# A nanobody against a DUF2849 domain-containing protein

The target is a DUF2849 domain-containing protein from Minwuia.

Target sequence: MSLNVITANRLNDGVVIFLTGNGWSTDLQQAETAEGKEATAALLTRAEAEPGVAVGPYEIAVERIGEELRPLRYRERLRVSGPSVDYLKPQAA

Starting nanobody, numbered sequentially along the chain: QVQLVESGGGSVQPGESLRLSCQASGRDSSLFMMAWYRQAPGKQRELVARIRDDGTTTYGDSAWGRFTISRDNTRNTVYLQMTSLNVEDTAVYYCNGIRPDEYDELQRYAYWGRGTQVTVSS

In silico complex, binder last:
Amino acid sequence: MSLNVITANRLNDGVVIFLTGNGWSTDLQQAETAEGKEATAALLTRAEAEPGVAVGPYEIAVERIGEELRPLRYRERLRVSGPSVDYLKPQAA
Amino acid sequence: QVQLVESGGGSVQPGESLRLSCQASGRDSSLFMMAWYRQAPGKQRELVARIRDDGTTTYGDSAWGRFTISRDNTRNTVYLQMTSLNVEDTAVYYCNGIRPDEYDELQRYAYWGRGTQVTVSS
């Protein structure tokens, strides 16, 4: 059974945020979790209703180890030599 | 560095159509998600349409039934076909792209174009 949280970039500054019960947080440990497809879809729908706050929301899989959440399989993403540091800035003038 | 460049904006009359394009270029310009947002004077920026690299789409309430997002992954380009335009569609339309970090699942990068003006005259 997959456990998920919703992540996005904050519109105003590009910072990575996670959906919580009361809004958004930069701290993964505050994120609201959803188990299974239906609960995950409900969280995503809530996130998509806030486009003035959150950009590009999508689910990521997590696991709970003790009281801590951490990403599941984050090291399985496509590997290429040395990722560049990219700045999260709007490019509007 | 990913750069997003919009084109296709302009002035049209109510009921007419426009097609917007946004091309992503630069290192690592294959993006997981691309989207169109818009911002009218005095309003907050809102989602128009979003498309993932697998073709999954989401539309904002303002676009429903009138706008179609599509992407060409070989050209790293996203399109917005807008039909039945009305004066409420007047806004700057911004291209957005999301690239997840390849190693840190908690890191993700958002890129924005400079925007293209769409004006629907009353």

All structures and binding outcomes here are computed predictions, not measurements.

## Aromatic positions in CDR1 and CDR3

We begin with the binder swaps F32→G and Y103→F, which rank far worse than the starting design, our current lead. In the lead, CDR1's F32 rests against target Y58, while CDR3's Y103 only grazes target Y74 and R79. The candidate has no reliable pose. Glycine removes an aromatic contact, a plausible cost, but we cannot separate it from the loss of the tyrosine hydroxyl.

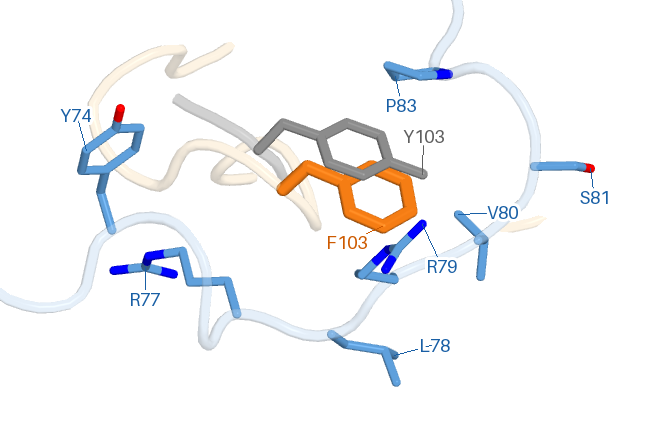
Y103→F overlaid on the lead's pose near target Y74 and R79, with the old side chain gray, the new one orange and target residues blue. In every panel, a dashed line is a polar contact in that particular model; the text goes by what most predictions agree on, which may be fewer bonds.

With R99→Y and Y109→W in CDR3, the modelled interaction gets much weaker. Binder R99 has no lasting target contact, and Y109 just brushes target N9. Those sparse contacts don't explain why the candidate finds no dependable placement.

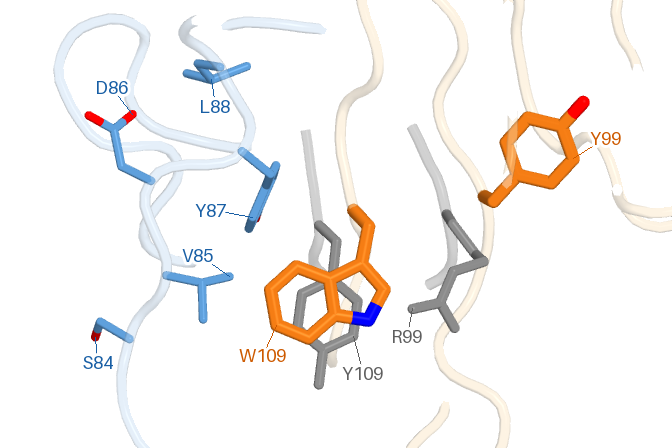
Y109→W and R99→Y, with target S84 through L88.

Pairing T58→I in CDR2 with A110→F in CDR3 is expected to reduce affinity. Binder I58 leans on target E48, and F110 extends alanine's contact with target N9 to G14 and V55. But the pose moves, breaking hydrogen bonds from binder Y37 to target G56 and from binder R108 to target N9 and V55. More local packing can come at a price elsewhere.

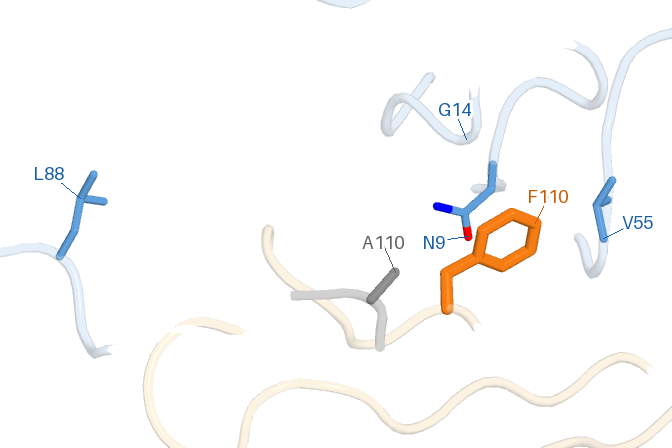
A110→F beside target N9, G14 and V55.

Y103→A with L106→P is predicted to destabilize the complex severely. Binder L106 normally sits against target F18, L28 and P71, a hydrophobic patch. Proline shortens that reach and constrains the backbone, which may be why no clear pose emerges, though the tyrosine ring is gone too.

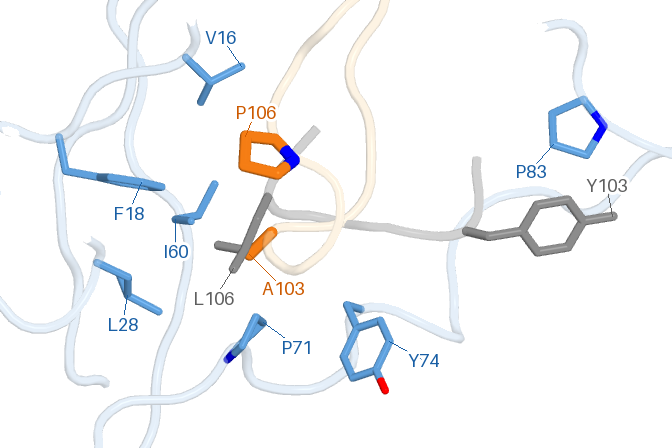
L106→P and Y103→A overlaid on the lead's pose, with target F18, L28, P71 and Y74.

## CDR2 arginines and the neighbouring loops

The candidate carrying R50→N and N96→G ranks far worse. In CDR2, R50 forms a salt bridge with target E48 and lies against target P57, while CDR3's N96 skims target V55. Asparagine lacks arginine's charge and length, and glycine may loosen the loop's base. Either could account for the uncertain pose.

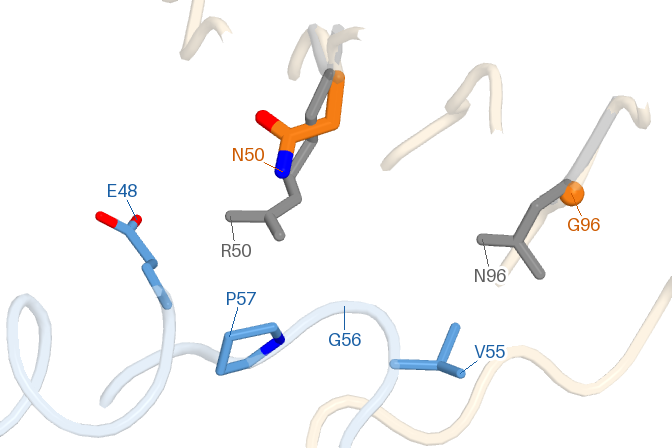
R50→N and N96→G overlaid on the lead's pose, with target E48, V55 and P57.

F32→H plus P100→D is expected to be a weaker binder. Histidine keeps the contact with target Y58, and the aspartate hydrogen-bonds to that same tyrosine, which proline hardly reached. However, the binder shifts, and its R108 again loses the bond to the backbone of target V55.

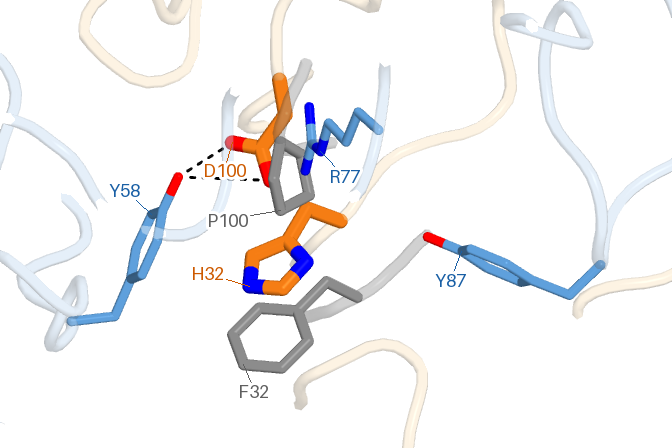
F32→H and P100→D around target Y58.

Swapping E102→D and L106→I leaves predicted affinity about the same, and the current lead stays. Neither acid at binder position 102 holds a steady contact. Isoleucine keeps target F18 and P71 while giving up L28, suggesting that this patch tolerates a differently branched hydrophobic side chain.

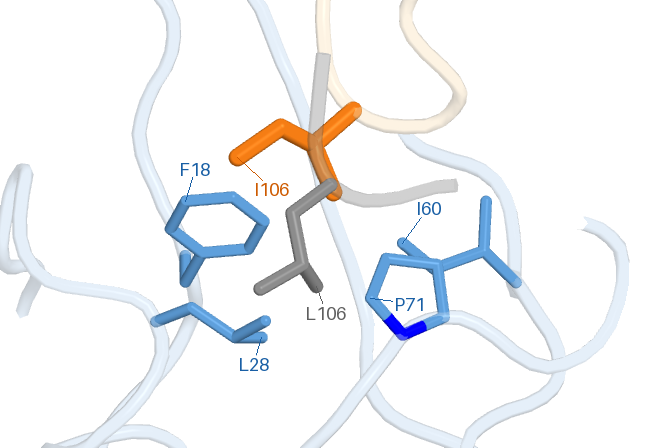
L106→I among target F18, L28, I60 and P71.

R52→N together with Q107→M is expected to reduce affinity sharply. Binder R52 makes a salt bridge with target E59, whereas Q107 is only at the fringe of target V16. The candidate cannot be placed reliably. The lost charge pair is the likelier cause, although it is not tested alone.

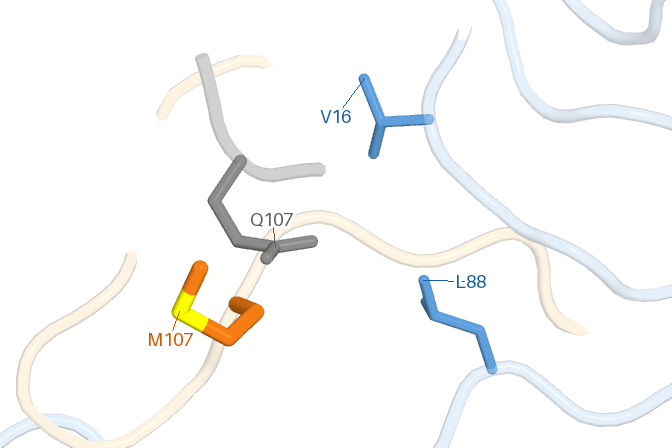
Q107→M overlaid on the lead's pose, near target V16 and L88.

## The first half of CDR3 and its surroundings

When we make D101→E and E102→D, the design ranks worse. Neither binder position had a steady contact, and now D102 just reaches target R77. The pose shifts, so binder R50 gains packing against target E48 while framework Y37 loses its bond to target G56. Even swaps that preserve charge can move a binder.

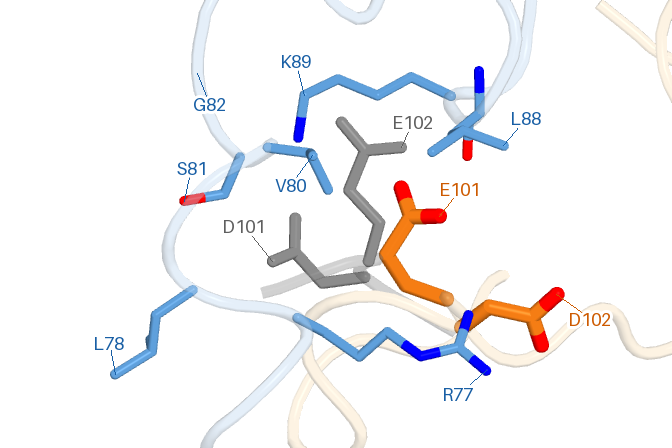
D101→E and E102→D, with target R77 and L78.

The modelled interaction also weakens with I98→V and Y109→R. Binder I98 fits against target G56, but the shorter valine only brushes V55, G56 and Y58. R109 finds target Y87, yet the shifted pose loses the hydrogen bonds from binder Y37 to target G56 and from binder R108 to target V55.

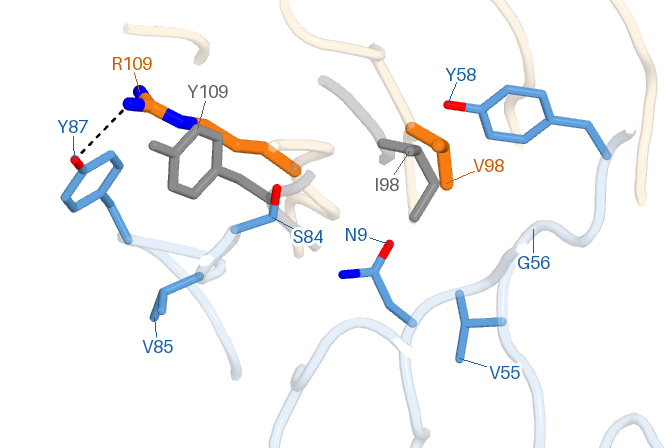
I98→V and Y109→R, with target V55, G56, Y58 and Y87.

I98→K and D101→N give a candidate expected to be a much weaker binder. Lysine brings a charge to where isoleucine met target G56, and asparagine removes an acid from the loop. No trustworthy pose results, perhaps because this uncharged stretch of target offers lysine no partner.

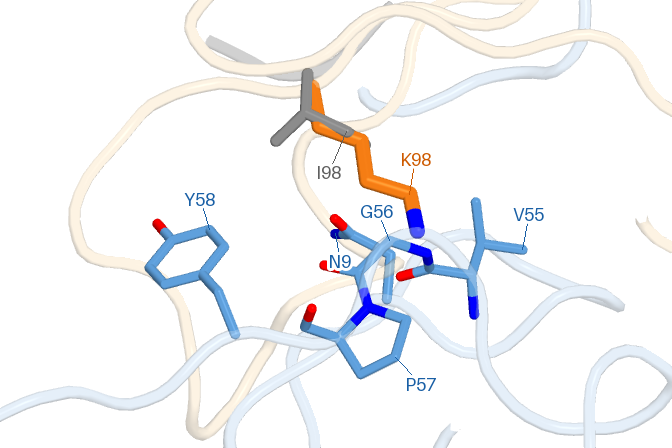
I98→K overlaid on the lead's pose, beside target V55 through Y58.

Next come D101→P and A110→Q, predicted to destabilize the complex greatly. Binder D101 has no steady partner, and A110 lies against target N9. Proline could distort the loop, or polar glutamine could fit poorly, but without a credible pose the contacts cannot tell us.

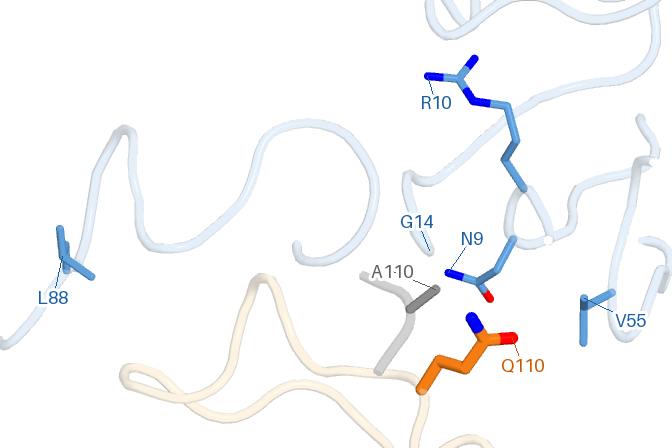
A110→Q near target N9, G14 and V55.

Combining N96→R with Y111→F ranks far worse. Binder N96 scarcely meets target V55, and Y111 has no regular contact. The candidate's placement is unresolved, which these contacts do little to explain.

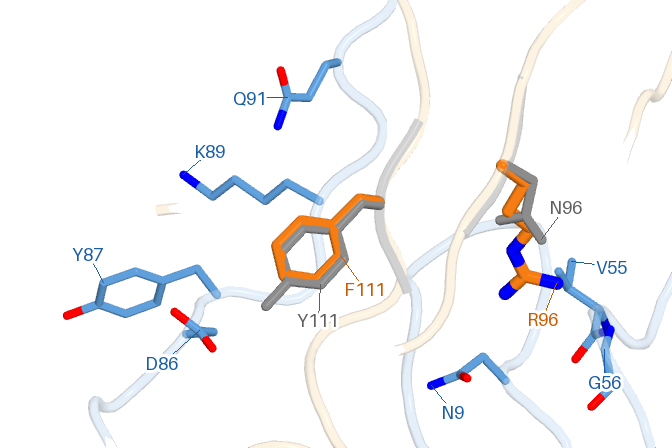
N96→R and Y111→F overlaid on the lead's pose, with target N9, V55 and Y87.

For F32→L and N96→D, the modelled interaction is much weaker, again without a dependable pose. Leucine removes the ring that met target Y58, and aspartate puts a charge near target V55. Glycine, arginine and aspartate at binder position 96 have now all accompanied large predicted losses. The asparagine may support the loop, though each had a partner swap.

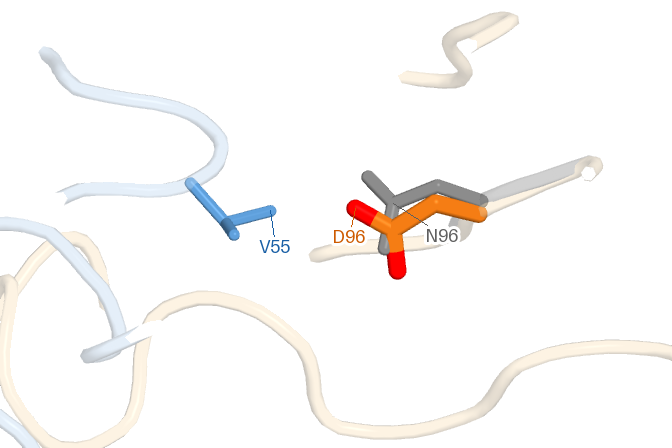
N96→D overlaid on the lead's pose, next to target V55.

## CDR3 around binder R108

Q107→I with A110→L is expected to enhance affinity, and this candidate becomes the current lead. Binder position 107 trades a glancing contact with target V16 for light ones with Y87 and L88, while L110 keeps target N9. As the pose shifts, binder T58 hydrogen-bonds to target E48, and binder I98 and P100 settle against target V55 and Y58, respectively.

Binder Y37 loses its bond to target G56, and binder R108 its backbone bond to target N9, so those two bonds appear dispensable. The benefit may come from the overall reseating, and neither swap can claim it alone.

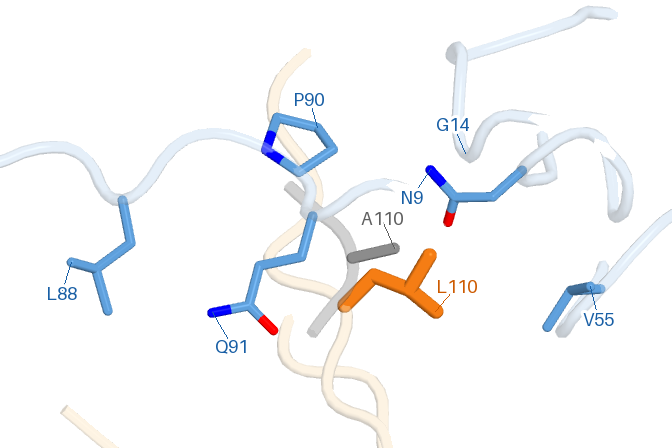
A110→L with target N9, G14, V55 and L88.

On this new lead, R50→H and R108→F are predicted to destabilize the complex heavily. Binder R50 now simply rests on target P57. Binder R108 hydrogen-bonds to the backbones of target T7, V55 and G56, as well as to N9 and Y58, and lies along A8 and V16. Phenylalanine's ring cannot donate hydrogen bonds, which probably contributes to the lack of a clear pose.

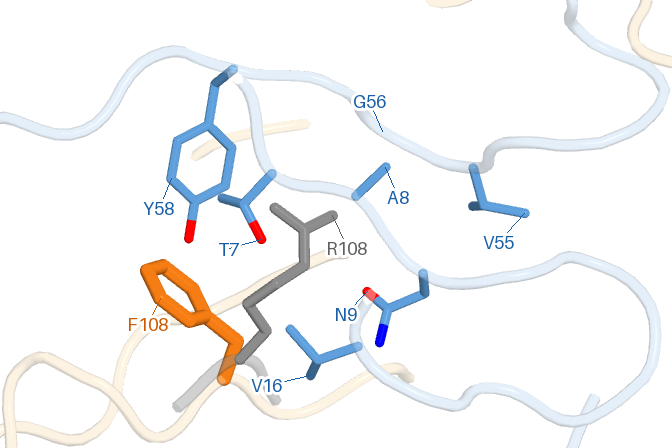
R108→F overlaid on the lead's pose, among target T7, N9, V55, G56 and Y58.

R108→E with L110→I is expected to be a far weaker binder. Isoleucine changes the branching against target N9, while glutamate puts a negative charge where arginine donated bonds to target backbone oxygens. Again no pose is reliable. Both replacements of binder R108 point toward an anchoring role, though neither is isolated.

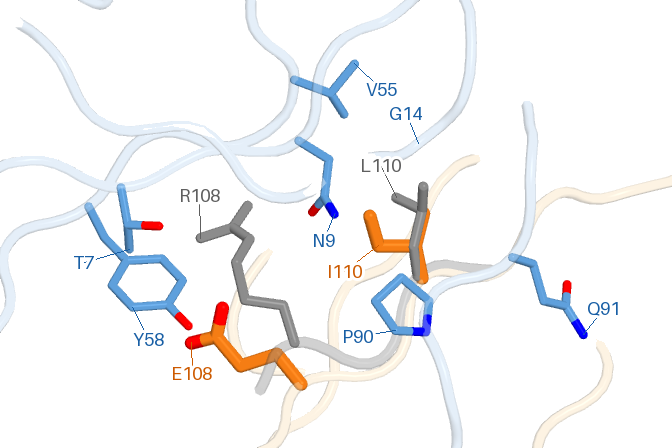
R108→E and L110→I overlaid on the lead's pose, with target T7, N9, V55 and Y58.

With Y103→D and E105→D, the modelled interaction gets stronger, and the candidate takes over as the current lead. Binder Y103 only grazed target R73, but D103 makes a backbone-to-backbone hydrogen bond with target Y74. Binder E105 lay against target P71 and bonded to R73's backbone. The shorter D105 contacts target I60 and R73, pairing with R73 through both a backbone bond and a salt bridge.

Nearby, binder D101 gains a salt bridge with target R75, and the backbone of binder E102 bonds to target R73, although binder I98 lets go of target V55 and G56. The acidic loop seems to suit this basic stretch of the target, with the credit belonging to the pair.

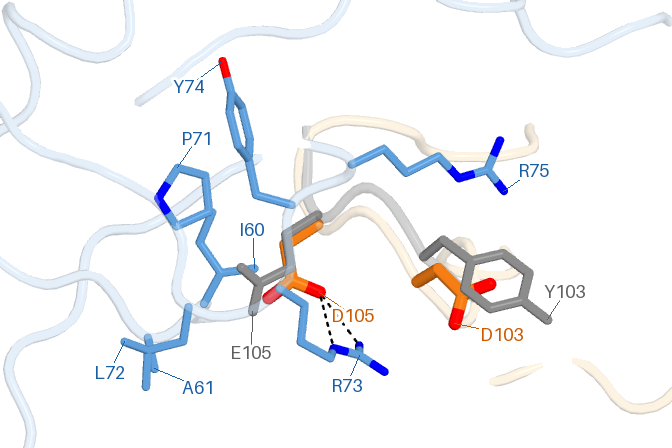
E105→D and Y103→D alongside target I60 and P71 through R75.

## The interface as a whole

The best design overall carries Q107→I, A110→L, Y103→D and E105→D. It ranks far better than the start, and its interface is predicted with confidence.

Final nanobody: QVQLVESGGGSVQPGESLRLSCQASGRDSSLFMMAWYRQAPGKQRELVARIRDDGTTTYGDSAWGRFTISRDNTRNTVYLQMTSLNVEDTAVYYCNGIRPDEDDDLIRYLYWGRGTQVTVSS

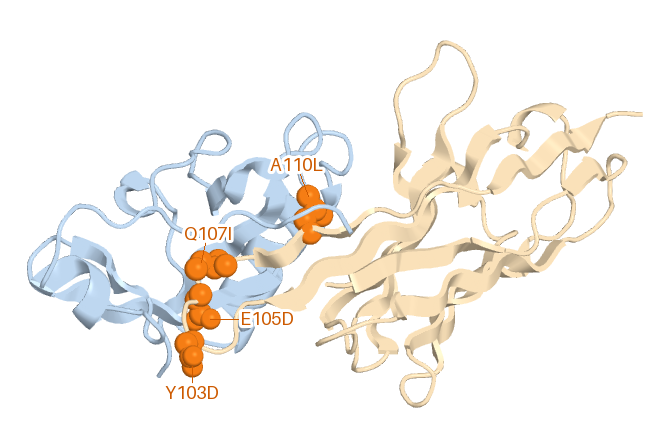
The final complex, with the target pale blue, the binder pale orange and the changed side chains as orange spheres.

The predictions favor arginine at binder position 108, donating hydrogen bonds to the backbones of target T7, V55 and G56. They also favor an acidic CDR3, with binder D101, D104 and D105 pairing with target R75, R79 and R73, respectively, and the backbone of binder D103 bonding to target Y74. In CDR2, binder R52 complements target E59, T58 bonds to target E48, and R50 covers target P57.

For packing, the predictions favor leucine or isoleucine at binder position 106 against target F18 and P71, and binder F32, M33 and P100 around target Y58. Binder I107 and L110 add aliphatic contacts with target Y87 and N9.

They disfavor candidates that replace the binder's arginines at 50, 52 or 108, alter N96 or F32, charge position 98, or put proline at 101 or 106. Since every swap came with a partner, these cautions are inferences from pairs.